The target was a DUF4911 domain-containing protein from Syntrophomonadaceae, possibly a single domain of it.

Target sequence: MINITGEIYVKINPQNIDILTKFIEAYDNLGIVSTVDRSCGLVVIRGTVDTYPELMDILKNLPFEVEFQ

Starting antibody Fv (heavy chain H: and light chain L:, each numbered sequentially; unprefixed residues are the target's): VH: QVQLQQSGAELVKPGASVKLSCKASGYTSTSYIFHWVKQRPGQGLEWIGEILLFNGNTNYNQIFEGKATLTVDKSSTTAYLQLSSLTSEDSAVYYCARSFSNSNRMGYWGQGTSVTVSS VL: DIVMTQSPSSLTVTAGEKVTMTCKSSQSLLSKYTGLNLLTWYQQIPGQPPKLLIYWASTRASGVPDRFTGSGSGTDFTLTISSVQAEDLAVYYCQNTLDTTPTFGVGTKLELK

Structure prediction before any mutation:
């Protein structure tokens, strides 16, 4: 779920959580990945209003499946 | 697979508005991204814009700002394209397409809706 | 906006021939975040909606025959059909899928002699 605080919730295969974190956090100031529930692959990406378009472009183009929540 | 069902052909007068629909059926994920694409007769494809089902956020091709309005209805998984102030340049086939949840590419397409603007 | 230039505008071929068509972008489509080339190819058979053919420059979509090969990187991309069949007669479009405005090329029309 997207909310006004810039949070993006996604569900991924748990084995890809560390890879996702590397993609998002490789560049300063895009956002921070926090694991909500590792067993089911639920994570939140915390960005800003300004970084949201770039975060969505990344999330839509990852080499593994991502389900927006 | 046939999963996007578009509304029927429209014959409309110049200056009017029209609202086209595109209903997704099957799996009801909130990760759908709907796209709309214009194709005039004998011409190429023009991307109109996209709308995210889960929050209704839109992104428009600048040339369609003021012409096109995208909306969604989550409960029926239906996307809408409204075209305003119609001219003959708006006569085209309008496609809806859906991207996969983790991609910006259009994997599923509707069959298109023909809009004819005539006096 | 990223401009997509396709060439040639049309090709006339004999069945069984190898065909190559190109797509050039005004800016690199290499994602600095994923290392993927975000270039997508579509096939449009006359009277039908477009069909996803190739994504990430070189990955075939499900059900696409292996005679279709996408290649290239950065700004220069190629679609090759190793042995053209009658059902391959279509217009082929490339699309920038890096930018927030995913623009299409004007298409390359493949015709039979």

All structures and outcomes here are computed predictions, with no binding measurements behind them.

## Mutant 1

H:N102R, in CDR-H3, came out behind the starting design in the prediction. Neither could be placed reliably on the target, so no contacts explained why the long, positive arginine fared worse than asparagine. The start remained the incumbent.

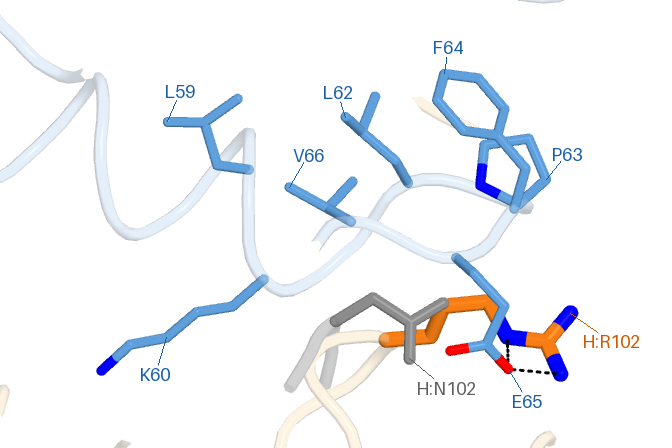
H:N102R near target Leu59, Lys60 and Leu62 to Val66, with the old side chain gray, the new one orange and the target blue. Throughout, dashed lines are the polar contacts of just the one model drawn; the text goes by what most predictions agree on, which may be fewer bonds.

## Mutant 2

The CDR-H2 edit H:F54V came out ahead and became the incumbent. The complex now had a well-defined arrangement, with the smaller valine against Gln69 at the target's C-terminal end. With no dependable earlier pose to compare, the reason for the gain was unclear.

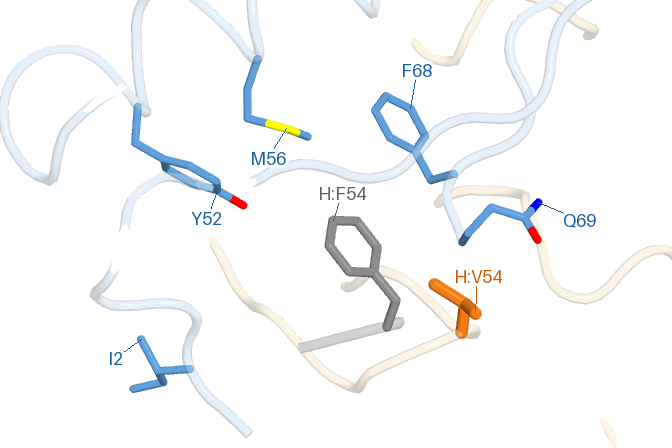
H:F54V with target Ile2, Tyr52, Met56, Phe68 and Gln69.

## Mutant 3

With L:L38Q in CDR-L1, the prediction fell behind the incumbent. L:Leu38 had rested against Asn61, in the loop following a target helix. Glutamine is similar in size but polar, and with it the binder's placement became uncertain. Leucine stayed.

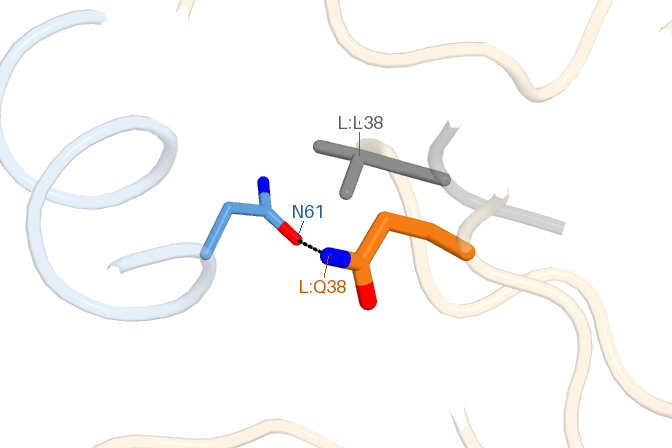
L:L38Q beside target Asn61.

## Mutant 4

L:W56L in CDR-L2 and L:D99L in CDR-L3 together came out ahead, and both were carried forward. L:Leu56 covered Pro63 as the tryptophan had, and L:Leu99, like the aspartate, only grazed Asp57. Removing a negative charge near Asp57 may have eased repulsion, though neither edit was tested alone.

Elsewhere, H:Asn104 gained a backbone-to-backbone hydrogen bond with Lys60, and L:Thr97 a hydrogen bond to Asn61. H:Asn102 met Phe68 but lost its bond to the Phe64 backbone.

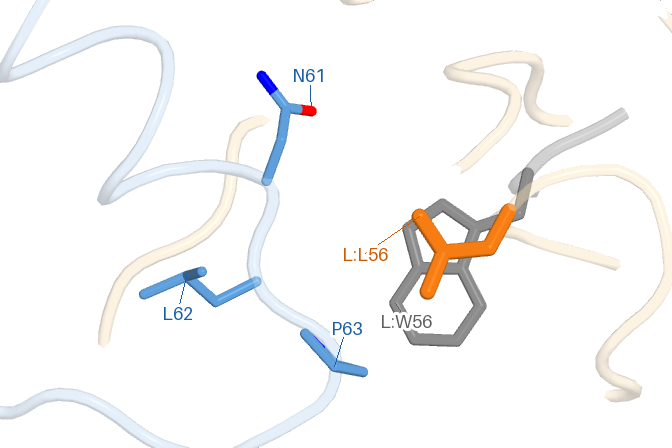
L:W56L with target Asn61, Leu62 and Pro63.

## Mutant 5

L:Y33N, in CDR-L1, finished about level with the incumbent and was not kept. The tyrosine had lain across Tyr27, Asp28, Leu30, Glu54 and Ile58, hydrogen-bonding to both acids. Asparagine retained only Tyr27 and Ile58, but bonded to the Phe23 backbone. That bond, with new contacts from L:Lys32 to Tyr27 and H:Asn57 to Met1, may have offset the lost ring.

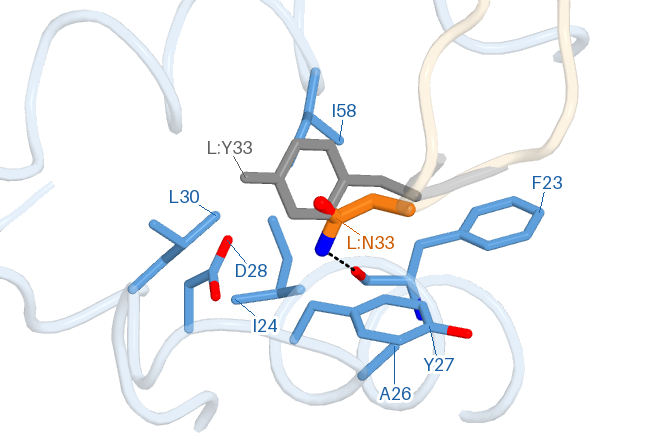
L:Y33N among target Phe23, Tyr27, Asp28, Leu30 and Ile58.

## Mutant 6

Combining L:Y33N with L:L38Q left the design behind in the prediction. L:Asn33 again bonded to the Phe23 backbone and touched Ile58, but now missed Tyr27, which L:Lys32 reached. L:Gln38 sat against Asn61 as leucine had. Since L:Y33N alone was neutral, the glutamine was the likelier source of the loss.

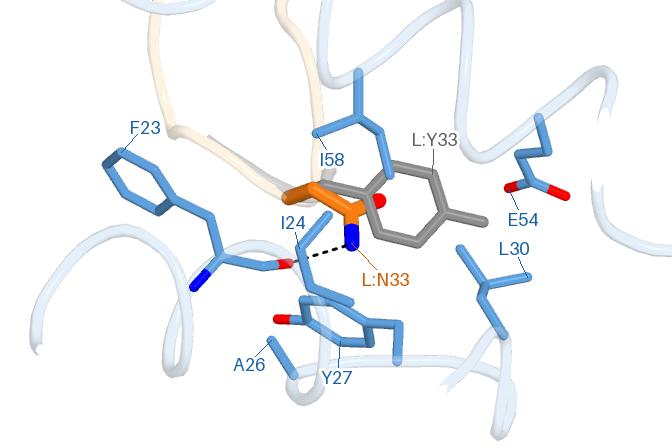
L:Y33N with target Phe23, Tyr27, Glu54 and Ile58.

## Mutant 7

The pair H:I33M (CDR-H1) and L:L36I (CDR-L1) came out behind. Each hydrophobic replacement kept its predecessor's partner, Lys60 for H:Met33 and Pro63 for L:Ile36, and H:Leu52 even gained contact with Phe68. The contacts did not account for the loss, and both edits were dropped.

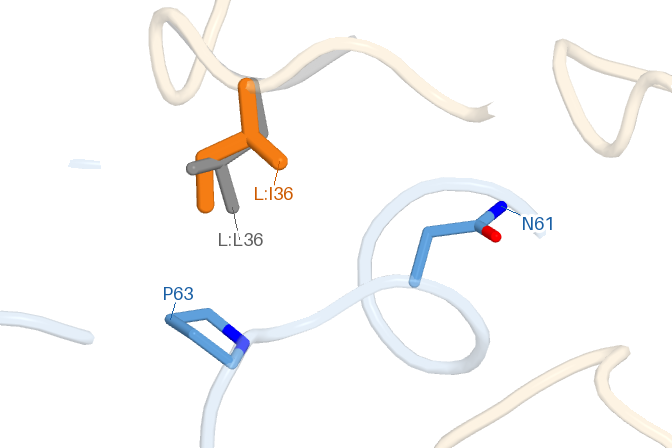
L:L36I near target Asn61 and Pro63.

## Mutant 8

L:L38Q alone, now on the mutant 4 incumbent, came out far behind. As in mutant 3, replacing the leucine beside Asn61 left no reliable pose. A nonpolar side chain seemed to help seat the light chain in these backgrounds, although mutant 6 had stayed in place without it.

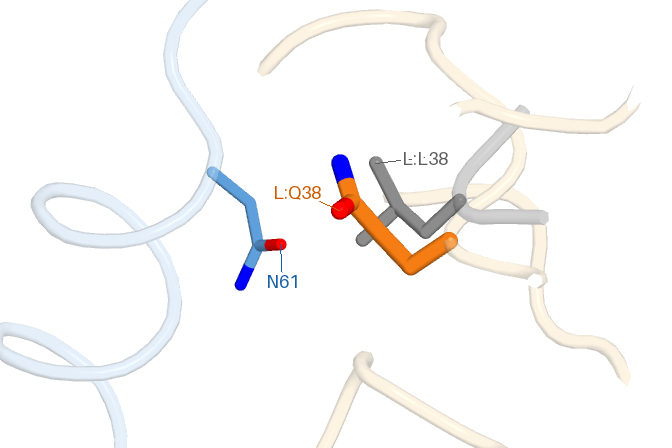
L:L38Q and target Asn61.

## Mutant 9

The CDR-H3 edit H:S103N made no real difference to the prediction, and the incumbent stood. Serine and asparagine, both small and polar, only brushed Lys60. L:Leu99 settled against Asp57 while L:Thr100 lost its backbone hydrogen bond to that residue, possibly an even trade.

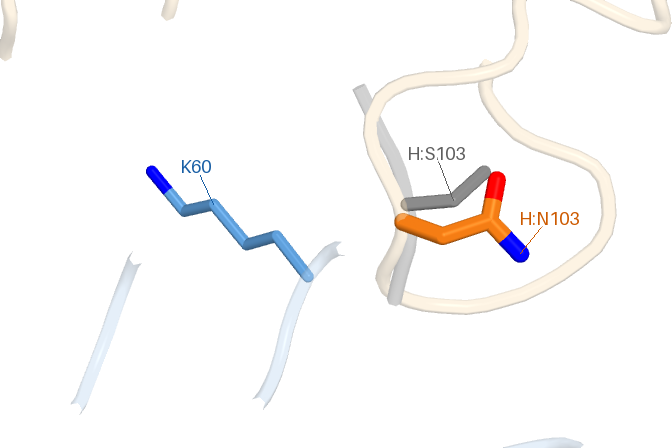
H:S103N next to target Lys60.

## Mutant 10

H:S31F, H:V54F, L:K32D and L:L38K together fell far behind, and the binder could no longer be placed with confidence. In the incumbent, H:Ser31 had touched Glu67, H:Val54 had skimmed Phe68 and Gln69, L:Lys32 had formed a salt bridge with Asp28, and L:Leu38 had met Asn61. Reversing the charge facing Asp28 would be expected to repel it, but the loss could not be assigned to one edit.

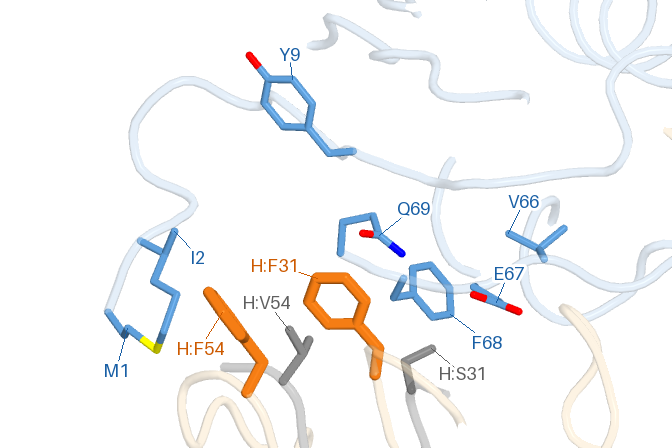
H:S31F and H:V54F, laid onto the earlier design's pose, near target Met1, Ile2 and Val66 to Gln69.

## Mutant 11

On its own, the CDR-H1 edit H:S31F came out behind, though by less than mutant 10. Phenylalanine extended the serine's contact with Glu67 to Phe68 and Gln69, while L:Thr100 lost its backbone bond to Asp57. A bulky ring may suit this largely polar tail poorly, despite touching more of it. Serine stayed.

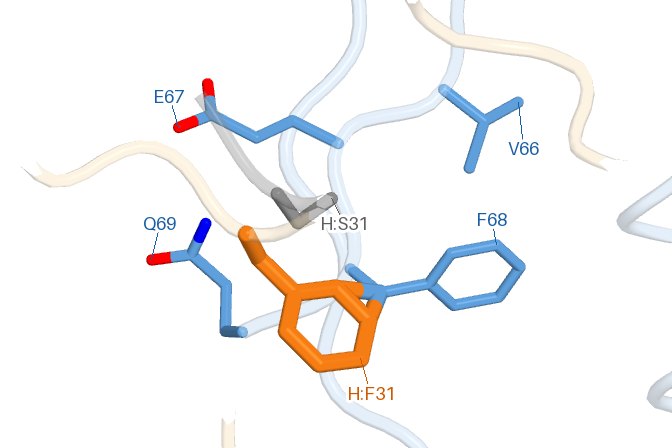
H:S31F along target Val66 to Gln69.

## Mutant 12

The prediction put the combination of H:T30R, H:N102Q, H:S103Q and L:Y33I far behind the incumbent. No dependable pose remained. H:Thr30 had made no lasting contact and H:Ser103 had only brushed Lys60, but H:Asn102 had bonded to the Leu59 backbone and lain against Val66 and Phe68. L:Tyr33 had bonded to Asp28 and Glu54. Isoleucine, unlike tyrosine or asparagine, offers no side-chain hydrogen bond, which was one possible cause among several.

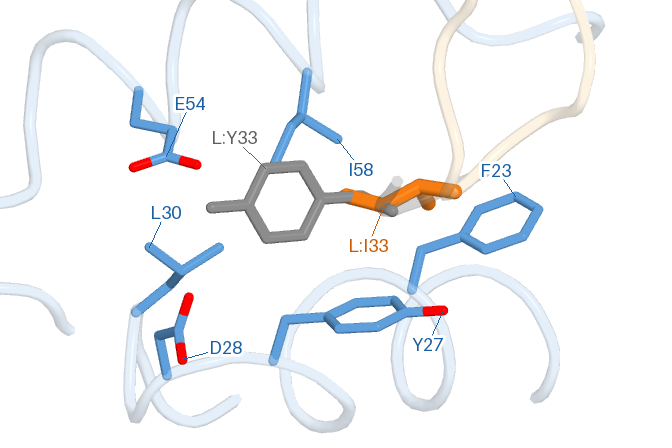
L:Y33I with target Phe23, Tyr27, Asp28, Leu30, Glu54 and Ile58.

## Mutant 13

H:E50Q in CDR-H2 with H:R105L in CDR-H3 also came out far behind. H:Glu50 had formed a salt bridge with Lys60, and H:Arg105 a hydrogen bond to the Leu62 backbone. Glutamine lacks the charge for the first and leucine the donor for the second. Losing both central anchors plausibly explained why the placement became uncertain.

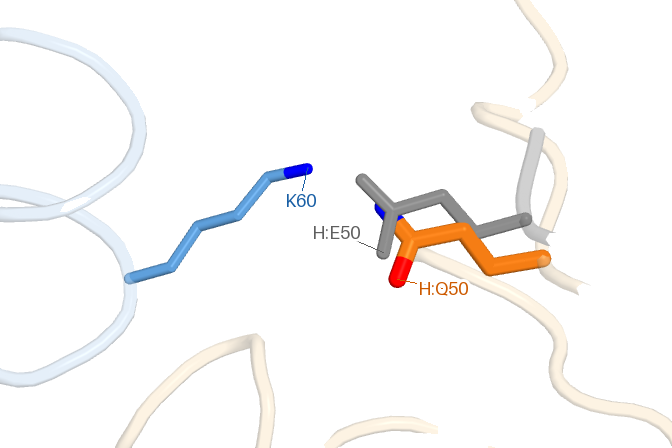
H:E50Q beside target Lys60.

## Mutant 14

The CDR-L1 edits L:S31N and L:L36Y moved the design ahead in the prediction, making it the incumbent. L:Asn31 lightly touched Asp57 and Ile58, where serine had made no stable contact. L:Tyr36 kept the leucine's contact with Pro63 and also reached Phe23. Spanning those nonpolar rings may have helped, although the edits were not separated.

H:Asn104 also gained a hydrogen bond to Lys60, L:Thr34 met Ile58 and L:Leu56 met Asn61, while L:Thr100 lost its backbone bond to Asp57.

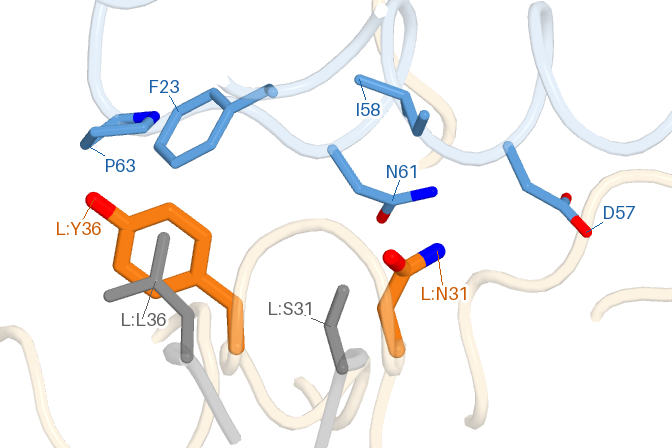
L:L36Y and L:S31N with target Phe23, Asp57, Ile58, Asn61 and Pro63.

## Mutant 15

H:G107A in CDR-H3, paired with L:L38Q, came out roughly even and was not adopted. Neither H:Gly107 nor H:Ala107 engaged the target steadily. This time L:Gln38 both kept the Asn61 contact and hydrogen-bonded to Asp57, which may have compensated for losing leucine. L:Asn31 also bonded to Glu54, H:Phe100 reached Glu65 and L:Leu99 reached Asp57, while L:Leu56 left Asn61.

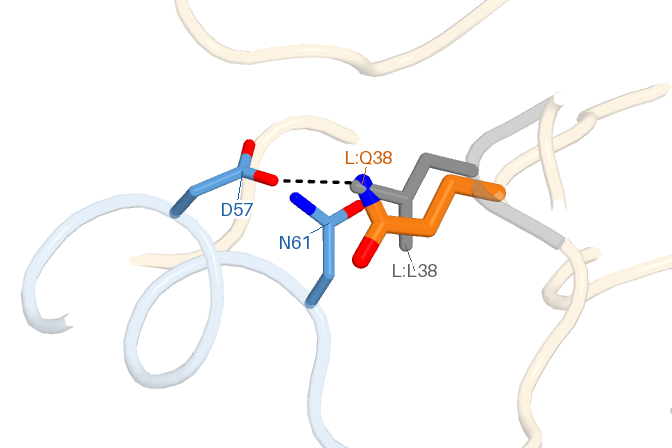
L:L38Q with target Asp57 and Asn61.

## Mutant 16

With H:E50Q and H:N102I, the design came out behind, and the incumbent stayed. The salt bridge from H:Glu50 to Lys60 dwindled to a glancing contact, and H:Asn104 lost a hydrogen bond to that lysine, though L:Leu99 now touched it. H:Ile102 kept the asparagine's contacts with Val66 and Phe68, added Leu59, and bonded to the Val66 backbone through its own. The weakened hold on Lys60 therefore seemed the likelier cause.

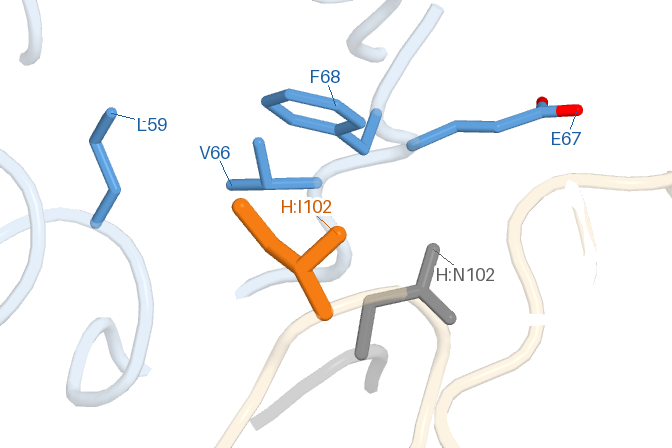
H:N102I among target Leu59, Val66, Glu67 and Phe68.

## Mutant 17

H:V54F, H:S103N, L:Y33N and L:P102Y together came out ahead and were all kept. The restored H:Phe54 lay against Gln69, where valine by then had no lasting contact. H:Asn103 brushed Lys60 as serine had, and L:Tyr102 in CDR-L3 just reached it, unlike proline. L:Asn33 gave up the tyrosine's contacts with Leu30 and Glu54, retained Tyr27 and Ile58, and bonded to the backbones of Phe23 and Tyr27.

L:Lys32 gained Tyr27, L:Leu99 shifted from Met56 to Glu54 and Asp57, and H:Asn104 lost a hydrogen bond to Lys60. Both asparagine edits had been neutral alone, and phenylalanine had earlier trailed valine, so the gain probably depended on the combination or its background.

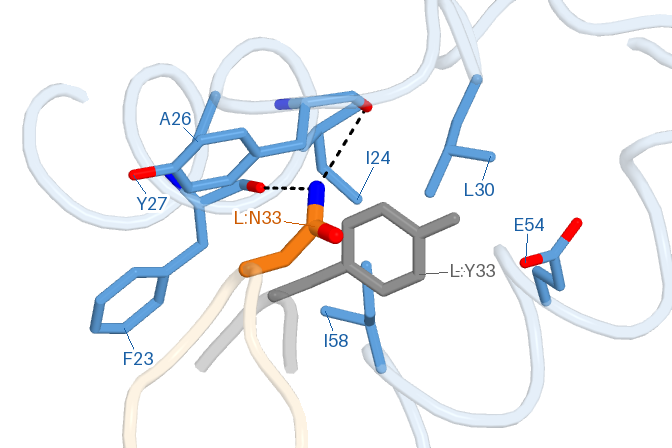
L:Y33N with target Phe23, Tyr27, Leu30, Glu54 and Ile58.

## The best design and what the target wants

Mutant 17 was the best design, far ahead of the start in the prediction and with a confidently modelled interface. It differed from the start by H:S103N, L:S31N, L:Y33N, L:L36Y, L:W56L, L:D99L and L:P102Y.

Final sequence: VH: QVQLQQSGAELVKPGASVKLSCKASGYTSTSYIFHWVKQRPGQGLEWIGEILLFNGNTNYNQIFEGKATLTVDKSSTTAYLQLSSLTSEDSAVYYCARSFSNNNRMGYWGQGTSVTVSS VL: DIVMTQSPSSLTVTAGEKVTMTCKSSQSLLNKNTGYNLLTWYQQIPGQPPKLLIYLASTRASGVPDRFTGSGSGTDFTLTISSVQAEDLAVYYCQNTLLTTYTFGVGTKLELK

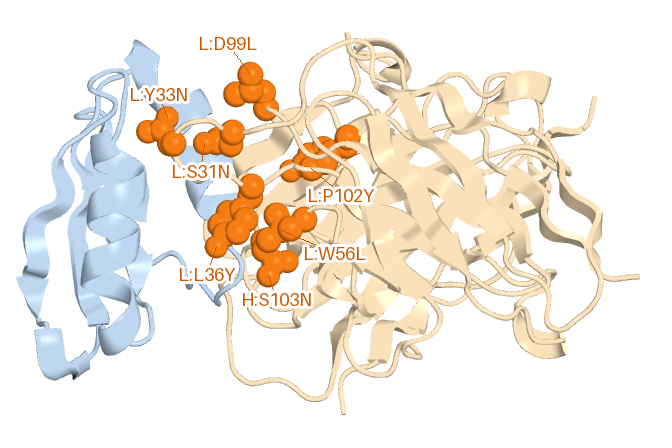
The whole final complex, with the target pale blue, the binder pale orange and side chains that differ from the start as orange spheres.

The predictions favored a polar grip on Lys60 to Leu62: the negative charge of H:Glu50 for Lys60, the backbone of H:Asn104 for that residue's backbone, and hydrogen bonds from L:Thr97 to Asn61 and H:Arg105 to the Leu62 backbone. Around this they favored nonpolar cover, with H:Ile33 on Lys60, L:Leu38 on Asn61, L:Leu56 on Pro63 and the L:Tyr36 ring spanning Pro63 and Phe23.

On one flank, the favored designs had positive L:Lys32 facing Asp28, a hydrogen-bonding tyrosine or asparagine at L:33, and uncharged L:Leu99 by Glu54 and Asp57. On the other, small polar H:Ser31, H:Ser101 and H:Asn102 followed Glu65 to Glu67, while the preferred hydrophobic residue at H:54 depended on context.

The predictions argued against a bulky ring at H:31 and against glutamine at L:38, which at best broke even. They also disfavored designs that neutralized H:Glu50 or reversed the charge of L:Lys32, though those edits were only tried in combination. Extra contacts alone did not ensure better predicted binding.